The target is an antibiotic biosynthesis monooxygenase from Stackebrandtia albiflava, possibly a single domain of it. The site centres on a threonine-rich loop, bordered by helix and strand residues.

Target sequence: MSVVTITRFHSDAASEELVARHTALVEATRAVNPGLASTWLGRASDDAWVGVWRWEDAAALDAARRNPPAEAPAVFGLATTTPTVEEVTITDLR

Starting antibody Fv: VH: EVQLVESGGGLVQPGGSLRLSCAASGFTFSDYEMNWVRQAPGKGLEWVGFIQIKSNGETTEYSTSVKGRFTISRDNSKNTLYLQMNSLRAEDTAVYYCARYRRGGALDFWGQGTLVTVSS VL: DIQMTQSPSSLSASVGDRVTITCRASSSIYFLHWYQQKPGKAPKLLIYDASNLQSGVPSRFSGSGSGTDYTLTISSLQPEDFATYYCQQNKDEKFTFGQGTKLEIK

Co-folded model of the target and the binder:
Amino acid sequence: MSVVTITRFHSDAASEELVARHTALVEATRAVNPGLASTWLGRASDDAWVGVWRWEDAAALDAARRNPPAEAPAVFGLATTTPTVEEVTITDLR
Amino acid sequence: EVQLVESGGGLVQPGGSLRLSCAASGFTFSDYEMNWVRQAPGKGLEWVGFIQIKSNGETTEYSTSVKGRFTISRDNSKNTLYLQMNSLRAEDTAVYYCARYRRGGALDFWGQGTLVTVSS
Amino acid sequence: DIQMTQSPSSLSASVGDRVTITCRASSSIYFLHWYQQKPGKAPKLLIYDASNLQSGVPSRFSGSGSGTDYTLTISSLQPEDFATYYCQQNKDEKFTFGQGTKLEIK
Repeated sequence: MSVVTITRFHSDAASEELVARHTALVEATRAVNPGLASTWLGRASDDAWVGVWRWEDAAALDAARRNPPAEAPAVFGLATTTPTVEEVTITDLR
Repeated sequence: EVQLVESGGGLVQPGGSLRLSCAASGFTFSDYEMNWVRQAPGKGLEWVGFIQIKSNGETTEYSTSVKGRFTISRDNSKNTLYLQMNSLRAEDTAVYYCARYRRGGALDFWGQGTLVTVSS
Repeated sequence: DIQMTQSPSSLSASVGDRVTITCRASSSIYFLHWYQQKPGKAPKLLIYDASNLQSGVPSRFSGSGSGTDYTLTISSLQPEDFATYYCQQNKDEKFTFGQGTKLEIK
């Protein structure tokens, strides 16, 4: 079953810098994890950011958590709050 | 200047309750995640929990040693962080610090601490 | 949860010595921070993100490391450096500290 991770954090970094680091993280993750399907990075408000990543299955997500690329701390180092992650199992996709 | 001042510590019996306060000044309190850290006498530092800012839902996370017994809250209008401690045990005896989150998860400013003693 | 193990638990050293304290994580972490605590005082942030000195921290302090292995070095020990040192990480929404390293004179 597909899994979505929803990551929430604040950052006072320039949007361009955060987007560039997120792009690098996505590229690095896909290079070693074909189970990363799609990714979104968006803003909920001025400094509030939401990352939404869809994984083909829980095993793909678990692999990424055990061995994250160096680009992960490069993104999260810009967070001014502890990033929180919610896991959602997809039961209906249209 | 950034200041954090904890209060509300004291002697309490096992099974009792106590509420700690942390008064913040010198920064925009509502913009910062806040953390509680404790230190039992003669022991190391132990993280207690955090509370997020309002635009992140003020969500909380706790160490396993206190989850279900302790509740972190904040009042941004009073620049105050709270720790409600219930079902206290002897092992909860510690100095309790409030601390401010910094980019990357360091705690860059700490209060002076307030002592909680749980004893019969 | 990720456990942080410091080595040594305590050590004695003389003024002018080079001191090295290590911190090992039970699995890979993102950020490692170092704190100094003197008796009766709150901890103070020394080094954030492995190697960056907090404002006001003397240059004799340095940090290094990545993954699971991290080191705090004091290049020439001064009398005010006798304290307890803690490492800390915060991956996966949980903060954990090492058990501390007590640095004593002689």

All structures and effects on binding here are computed predictions, not measurements. Binder residues carry H: (heavy chain) or L: (light chain) and are numbered sequentially along each; target residues have no prefix. Each step mutates the baseline, the best design so far, initially the starting Fv.

Q: Do H:p.Glu33Tyr, H:p.Tyr101Ser and H:p.Arg103Val make the binder less effective?

A: Yes, far less, by prediction. In the baseline, H:Glu33 (CDR-H1) hydrogen-bonds to Thr82, while in CDR-H3, H:Tyr101 lies against Thr80 to Thr82 and H:Arg103 forms a salt bridge with Asp12. Valine cannot keep that charge pair, though any of the mutations could be responsible.

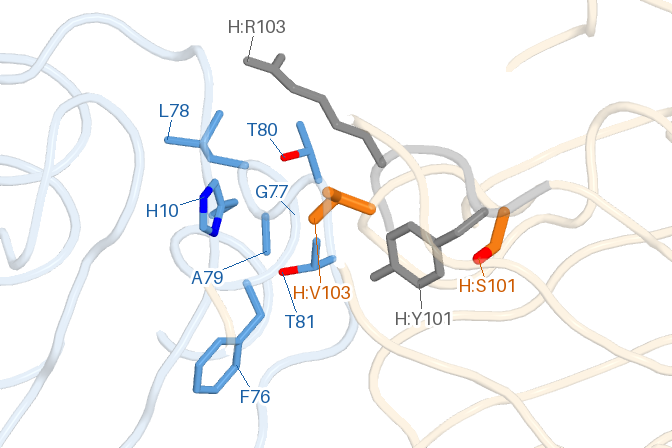
H:p.Arg103Val and H:p.Tyr101Ser are overlaid on the baseline pose near Leu78 to Thr81, with old side chains gray, new ones orange and target residues blue. Here and below, any dashes link polar atoms that lie close in one sampled model; the text follows the consensus of the predictions, so the two can differ.

Q: Does the variant with H:p.Ile53Ser, L:p.Tyr30Arg and L:p.Phe31Leu show enhanced affinity?

A: No, predicted affinity is greatly diminished. H:Ile53 (CDR-H2) rests against His10 and Thr81, and both CDR-L1 rings cover Pro73 and Phe76 on the helix. Losing nonpolar packing in both regions may explain the drop.

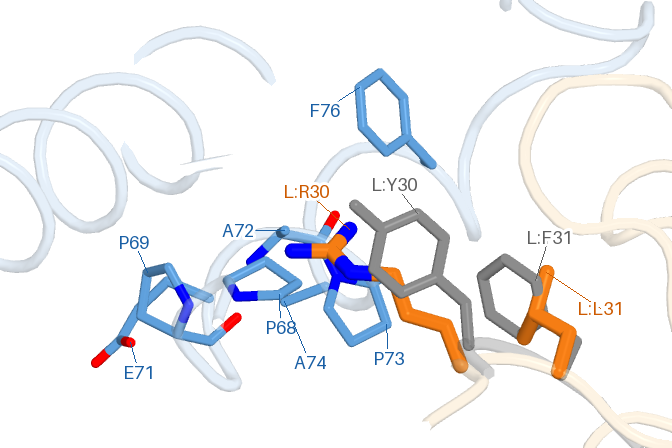
L:p.Tyr30Arg and L:p.Phe31Leu are overlaid on the baseline pose near Pro73 and Phe76.

Q: What are H:p.Ser55Ala, H:p.Tyr101Ser and L:p.Tyr30Ile likely to do to binding?

A: They are expected to diminish it sharply. Alanine lacks the hydroxyl of H:Ser55, which hydrogen-bonds to His10, and serine is probably too short to reproduce H:Tyr101's bond to the Thr81 backbone.

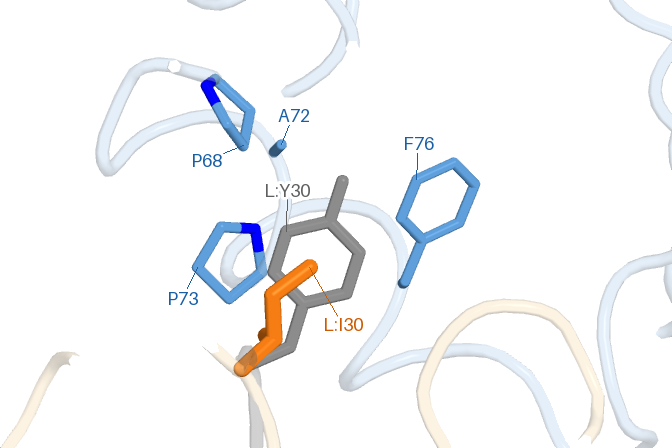
L:p.Tyr30Ile is overlaid on the baseline pose near Pro68, Pro73 and Phe76.

Q: Do H:p.Tyr101Lys, L:p.Asn52Ser and L:p.Lys91Tyr weaken binding?

A: Yes, severely, as modelled. L:Asn52 (CDR-L2) has no stable contact, and L:Lys91 (CDR-L3) only grazes Arg65 and Pro68. Suspicion therefore falls on lysine replacing H:Tyr101 against the threonines, although that mutation is not isolated.

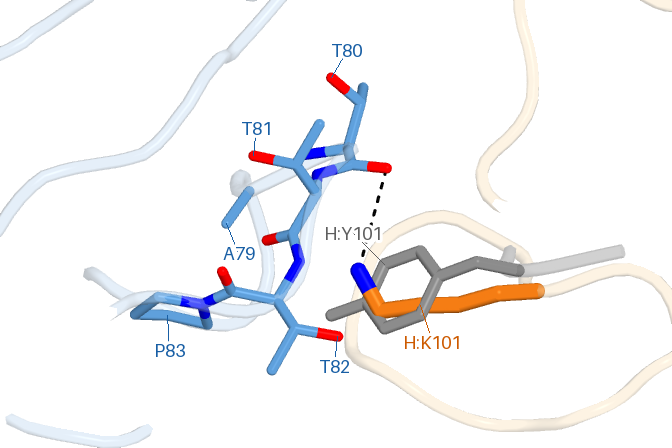
H:p.Tyr101Lys is shown beside Thr80, Thr81 and Thr82.

Q: Do H:p.Ile53Gln, L:p.Tyr30Glu and L:p.Phe31Leu raise affinity above the baseline?

A: No, computed affinity falls steeply. Glutamine puts an amide where H:Ile53 offers a nonpolar surface, and glutamate brings charge to Pro68, Ala72, Pro73 and Phe76, a patch that probably cannot compensate for stripping its water.

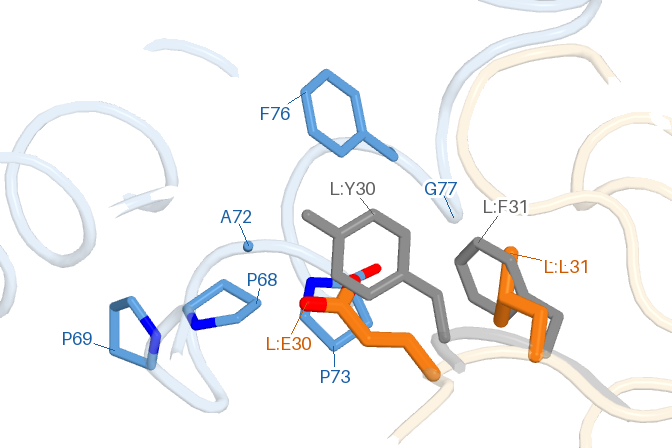
L:p.Tyr30Glu and L:p.Phe31Leu are overlaid on the baseline pose near Pro73 and Phe76.

Q: How are H:p.Glu33Tyr, H:p.Thr59Ser and H:p.Gly104His likely to affect binding?

A: They are predicted to weaken it greatly. H:Thr59 has no consistent target partner, but replacing H:Glu33 removes the carboxylate holding Thr82's side chain and backbone. H:Gly104 skims Gly77 and Ala79, where a histidine ring may not fit.

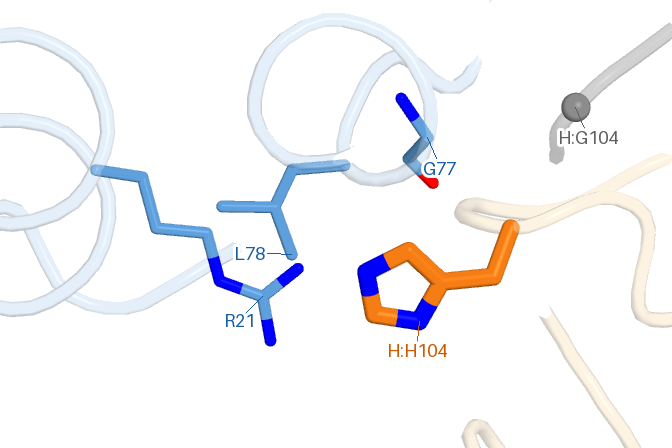
H:p.Gly104His is shown with Arg21, Gly77 and Leu78.

Q: Do L:p.Phe31Tyr, L:p.Lys91Tyr and L:p.Glu93Gly leave the binder less effective?

A: Yes, much less, the prediction says. Position L:31 gains a hydroxyl beside a nonpolar helix surface, and glycine removes the CDR-L3 side chain lying against Thr82 and Thr84. The variant cannot be placed reliably, so its own contacts are unknown.

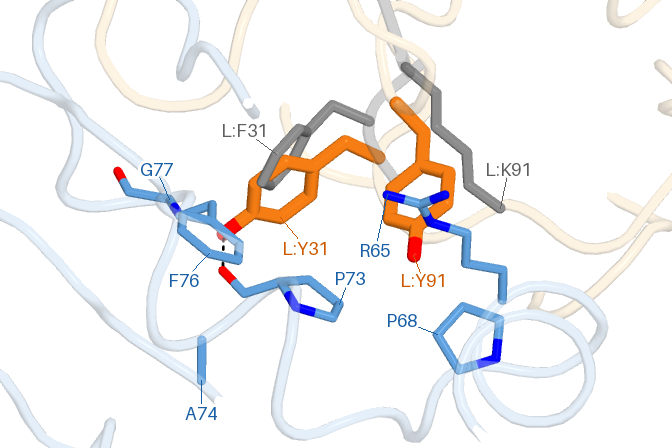
L:p.Phe31Tyr and L:p.Lys91Tyr appear with Arg65, Pro68, Pro73 and Phe76.

Q: Is affinity enhanced by H:p.Phe50Leu, H:p.Gly104Asn and L:p.Tyr30Arg?

A: No, it is predicted to be far lower. H:Phe50 (CDR-H2) loses the ring that meets Thr82, asparagine may crowd Gly77, and arginine places a charge by the prolines. Their separate effects are unresolved.

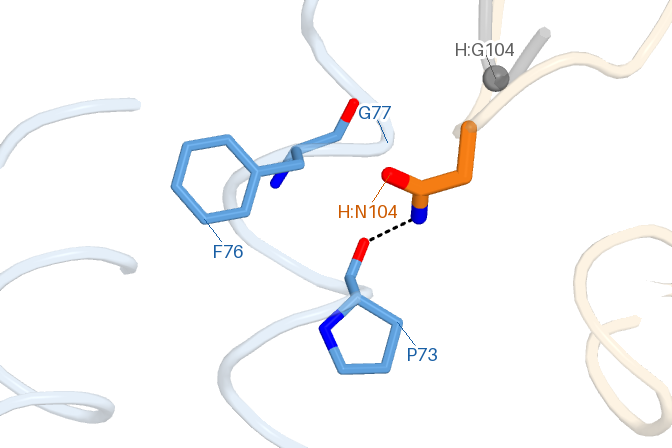
H:p.Gly104Asn is shown near Pro73, Phe76 and Gly77.

Q: What is the likely effect of H:p.Ile53Gly, H:p.Tyr101His and L:p.Lys91Asn?

A: Binding is predicted to be much weaker. H:Ile53 and H:Tyr101 both touch Thr81, so deleting one side chain and shortening the other may leave that threonine poorly held.

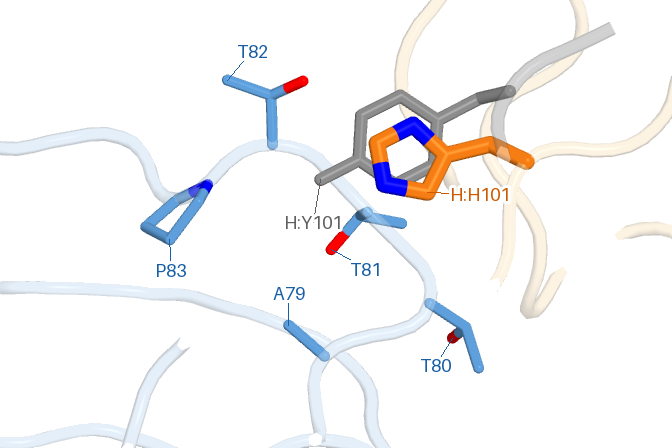
H:p.Tyr101His is shown beside Ala79 to Pro83.

Q: Do H:p.Ile53Thr, H:p.Tyr101His and L:p.Tyr30His impair binding?

A: Yes, the expected loss is large. Threonine keeps isoleucine's branching and histidine keeps a ring, but both are smaller and more polar, plausibly loosening contact with the loop and helix together.

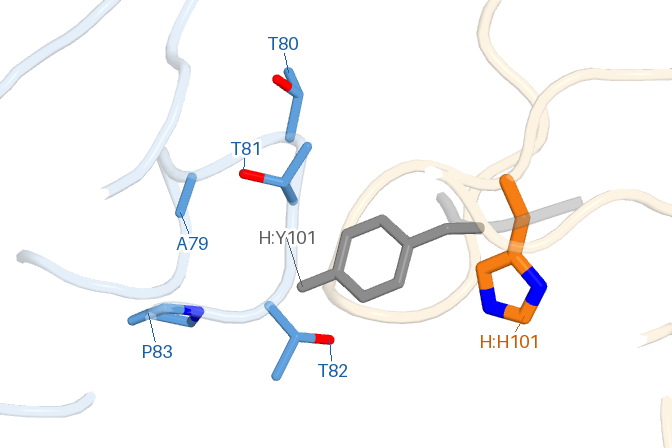
H:p.Tyr101His appears with Thr80, Thr81 and Thr82.

Q: Does the variant with H:p.Glu33Asp, H:p.Phe50Leu and L:p.Lys91Leu bind more tightly?

A: No, modelled binding is far weaker. Both heavy-chain positions contact Thr82. Aspartate keeps the charge but is one carbon shorter, so reach may matter for the hydrogen bonds there.

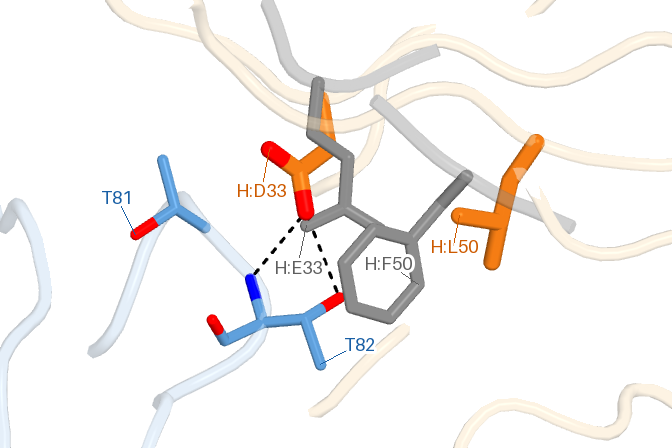
H:p.Glu33Asp and H:p.Phe50Leu are shown beside Thr81 and Thr82.

Q: What are H:p.Phe50Gln, L:p.Tyr30Leu and L:p.Glu93His likely to do?

A: They are expected to diminish binding greatly. Rings facing Thr82 and the helix disappear, and histidine may disturb L:Glu93's hydrogen bond to the Val85 backbone. No single mutation can be blamed.

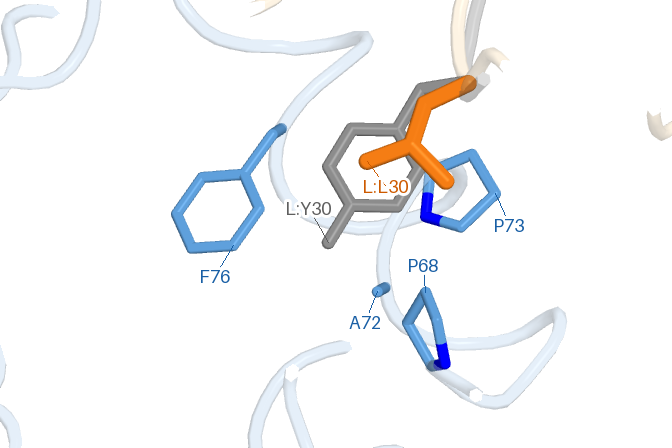
L:p.Tyr30Leu is shown with Pro68, Ala72, Pro73 and Phe76.

Q: Do H:p.Tyr101Asp, L:p.Tyr30Lys and L:p.Glu93Lys render the binder less effective?

A: Yes, far less, as computed, and the starting Fv remains the baseline. Aspartate probably cannot span the threonines, while one lysine faces a nonpolar patch and the other reverses the charge beside Thr82 and Thr84.

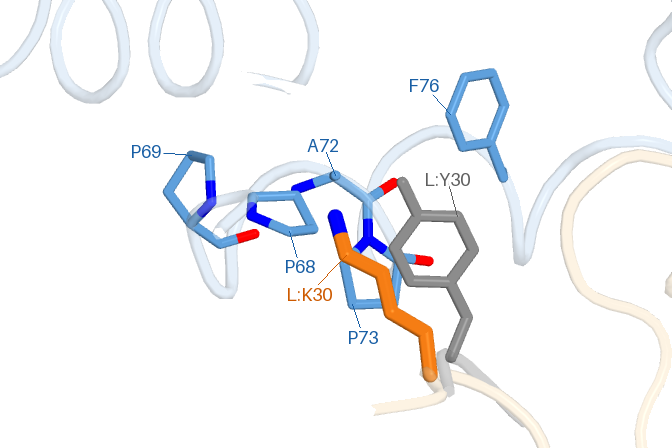
L:p.Tyr30Lys is overlaid on the baseline pose near Pro68, Pro73 and Phe76.

Q: Does the variant with H:p.Tyr101Arg, H:p.Arg102His and L:p.Lys91Tyr show enhanced affinity?

A: Yes, predicted affinity is enhanced, and this becomes the baseline. H:Arg101 still lies along Thr80 and Thr81, trading tyrosine's hydrogen bond to the Thr81 backbone for one to Thr82. Its length and branched, donor-rich tip may supply what serine, histidine, aspartate and lysine do not. H:His102 brushes Asp12, Ala79 and Thr80, where the old arginine has no stable contact, and L:Tyr91 makes no lasting contact.

Elsewhere, H:Asn56 gains the Thr82 backbone and Thr84 as partners, and H:Arg103 gains Ala13. H:Phe50 leaves Thr82, and H:Gln52 and H:Ser55 lose their hydrogen bonds. Credit belongs to the combination.

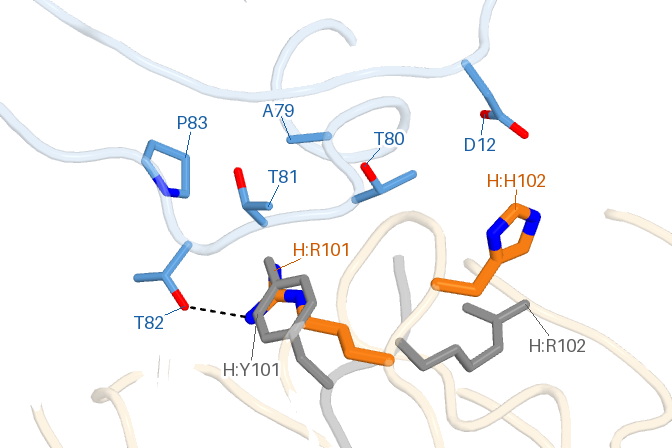
H:p.Tyr101Arg and H:p.Arg102His are shown with Asp12 and Ala79 to Pro83.

Q: How are H:p.Ile53Lys, H:p.Arg103Ser and L:p.Tyr30Thr likely to change binding?

A: They are predicted to reduce it sharply. Serine cannot replace H:Arg103's salt bridge to Asp12 and probably falls short of Ala13 and Leu78. Lysine adds charge by His10 and Thr81, while L:Tyr30 has only Pro73 to lose in this baseline.

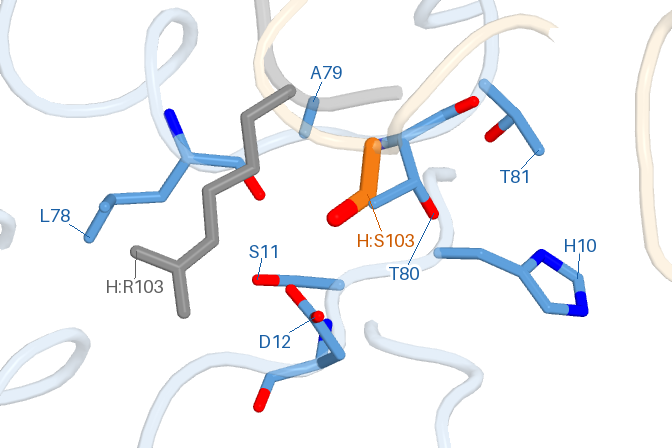
H:p.Arg103Ser is overlaid on the baseline pose near Asp12 and Leu78.

Q: Do H:p.Glu33Lys, H:p.Asn56Phe and L:p.Tyr30Met make binding less effective?

A: Yes, much less, by prediction, so they are dropped. H:Glu33 and H:Asn56 both hydrogen-bond to Thr82. Charged lysine cannot accept such bonds and phenylalanine has no polar group, so this network probably breaks.

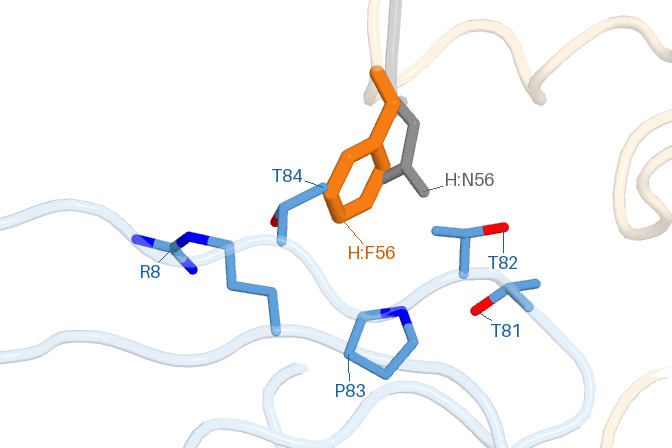
H:p.Asn56Phe is overlaid on the baseline pose near Thr82 and Thr84.

Q: Do H:p.Phe50Ser, L:p.Tyr30Leu and L:p.Asn90Tyr enhance affinity over the baseline?

A: Yes, computed affinity improves, and all three are kept. Neither residue at H:50 steadily contacts the target, L:Leu30 preserves the nonpolar contact with Pro73, and L:Tyr90 (CDR-L3) newly grazes Thr82. H:Gln52 now rests against Thr82, and H:Arg101 adds a hydrogen bond to the Thr80 backbone. The mutated residues' own contacts explain little, so the benefit may be indirect. L:p.Tyr30Leu also occurs in an earlier losing step, suggesting that context matters.

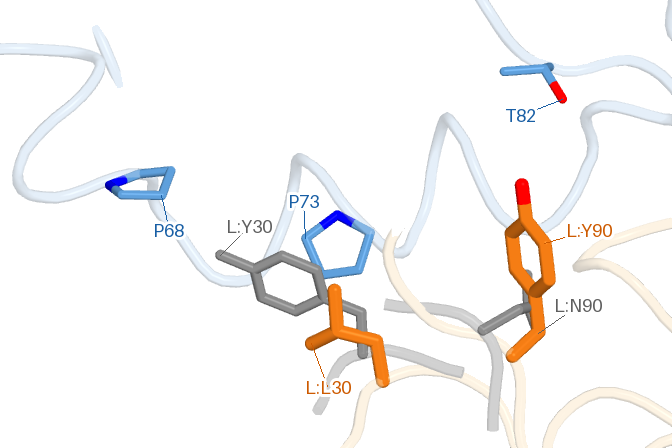
L:p.Tyr30Leu and L:p.Asn90Tyr are shown with Pro68, Pro73 and Thr82.

The best design overall is: VH: EVQLVESGGGLVQPGGSLRLSCAASGFTFSDYEMNWVRQAPGKGLEWVGSIQIKSNGETTEYSTSVKGRFTISRDNSKNTLYLQMNSLRAEDTAVYYCARRHRGGALDFWGQGTLVTVSS VL: DIQMTQSPSSLSASVGDRVTITCRASSSILFLHWYQQKPGKAPKLLIYDASNLQSGVPSRFSGSGSGTDYTLTISSLQPEDFATYYCQQYYDEKFTFGQGTKLEIK

It carries H:p.Phe50Ser, H:p.Tyr101Arg, H:p.Arg102His, L:p.Tyr30Leu, L:p.Asn90Tyr and L:p.Lys91Tyr. It is predicted to bind far better than the starting Fv, with moderate confidence in the modelled interface.

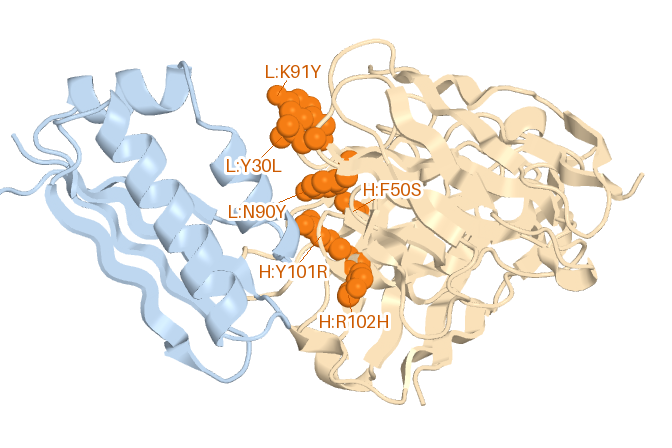
The final complex shows the target in pale blue and the binder in pale orange, with side chains that differ from the start as orange spheres.

The predictions favor a polar grip on Thr80 to Thr82: a long acidic side chain at H:33, an amide at H:56 and arginine at H:101, supported by packing from H:Gln52, H:Ile53 and L:Glu93. Alongside, they favor H:Arg103 paired with Asp12, and glycine at H:104, whose backbone hydrogen-bonds to those of Gly77 and Ala79 in the final model. The helix around Pro73 appears to suit nonpolar partners, L:Leu30 and L:Phe31, and rings are dispensable at H:50, H:101 and L:30 in suitable combinations.

Because mutations always come in groups, the cautions are inferences. The predictions argue against shortening or reversing the acid at H:33, short side chains at H:101, removing the charge at H:103, enlarging H:Gly104, placing charge at L:30, and replacing H:Ile53, L:Phe31 or L:Glu93.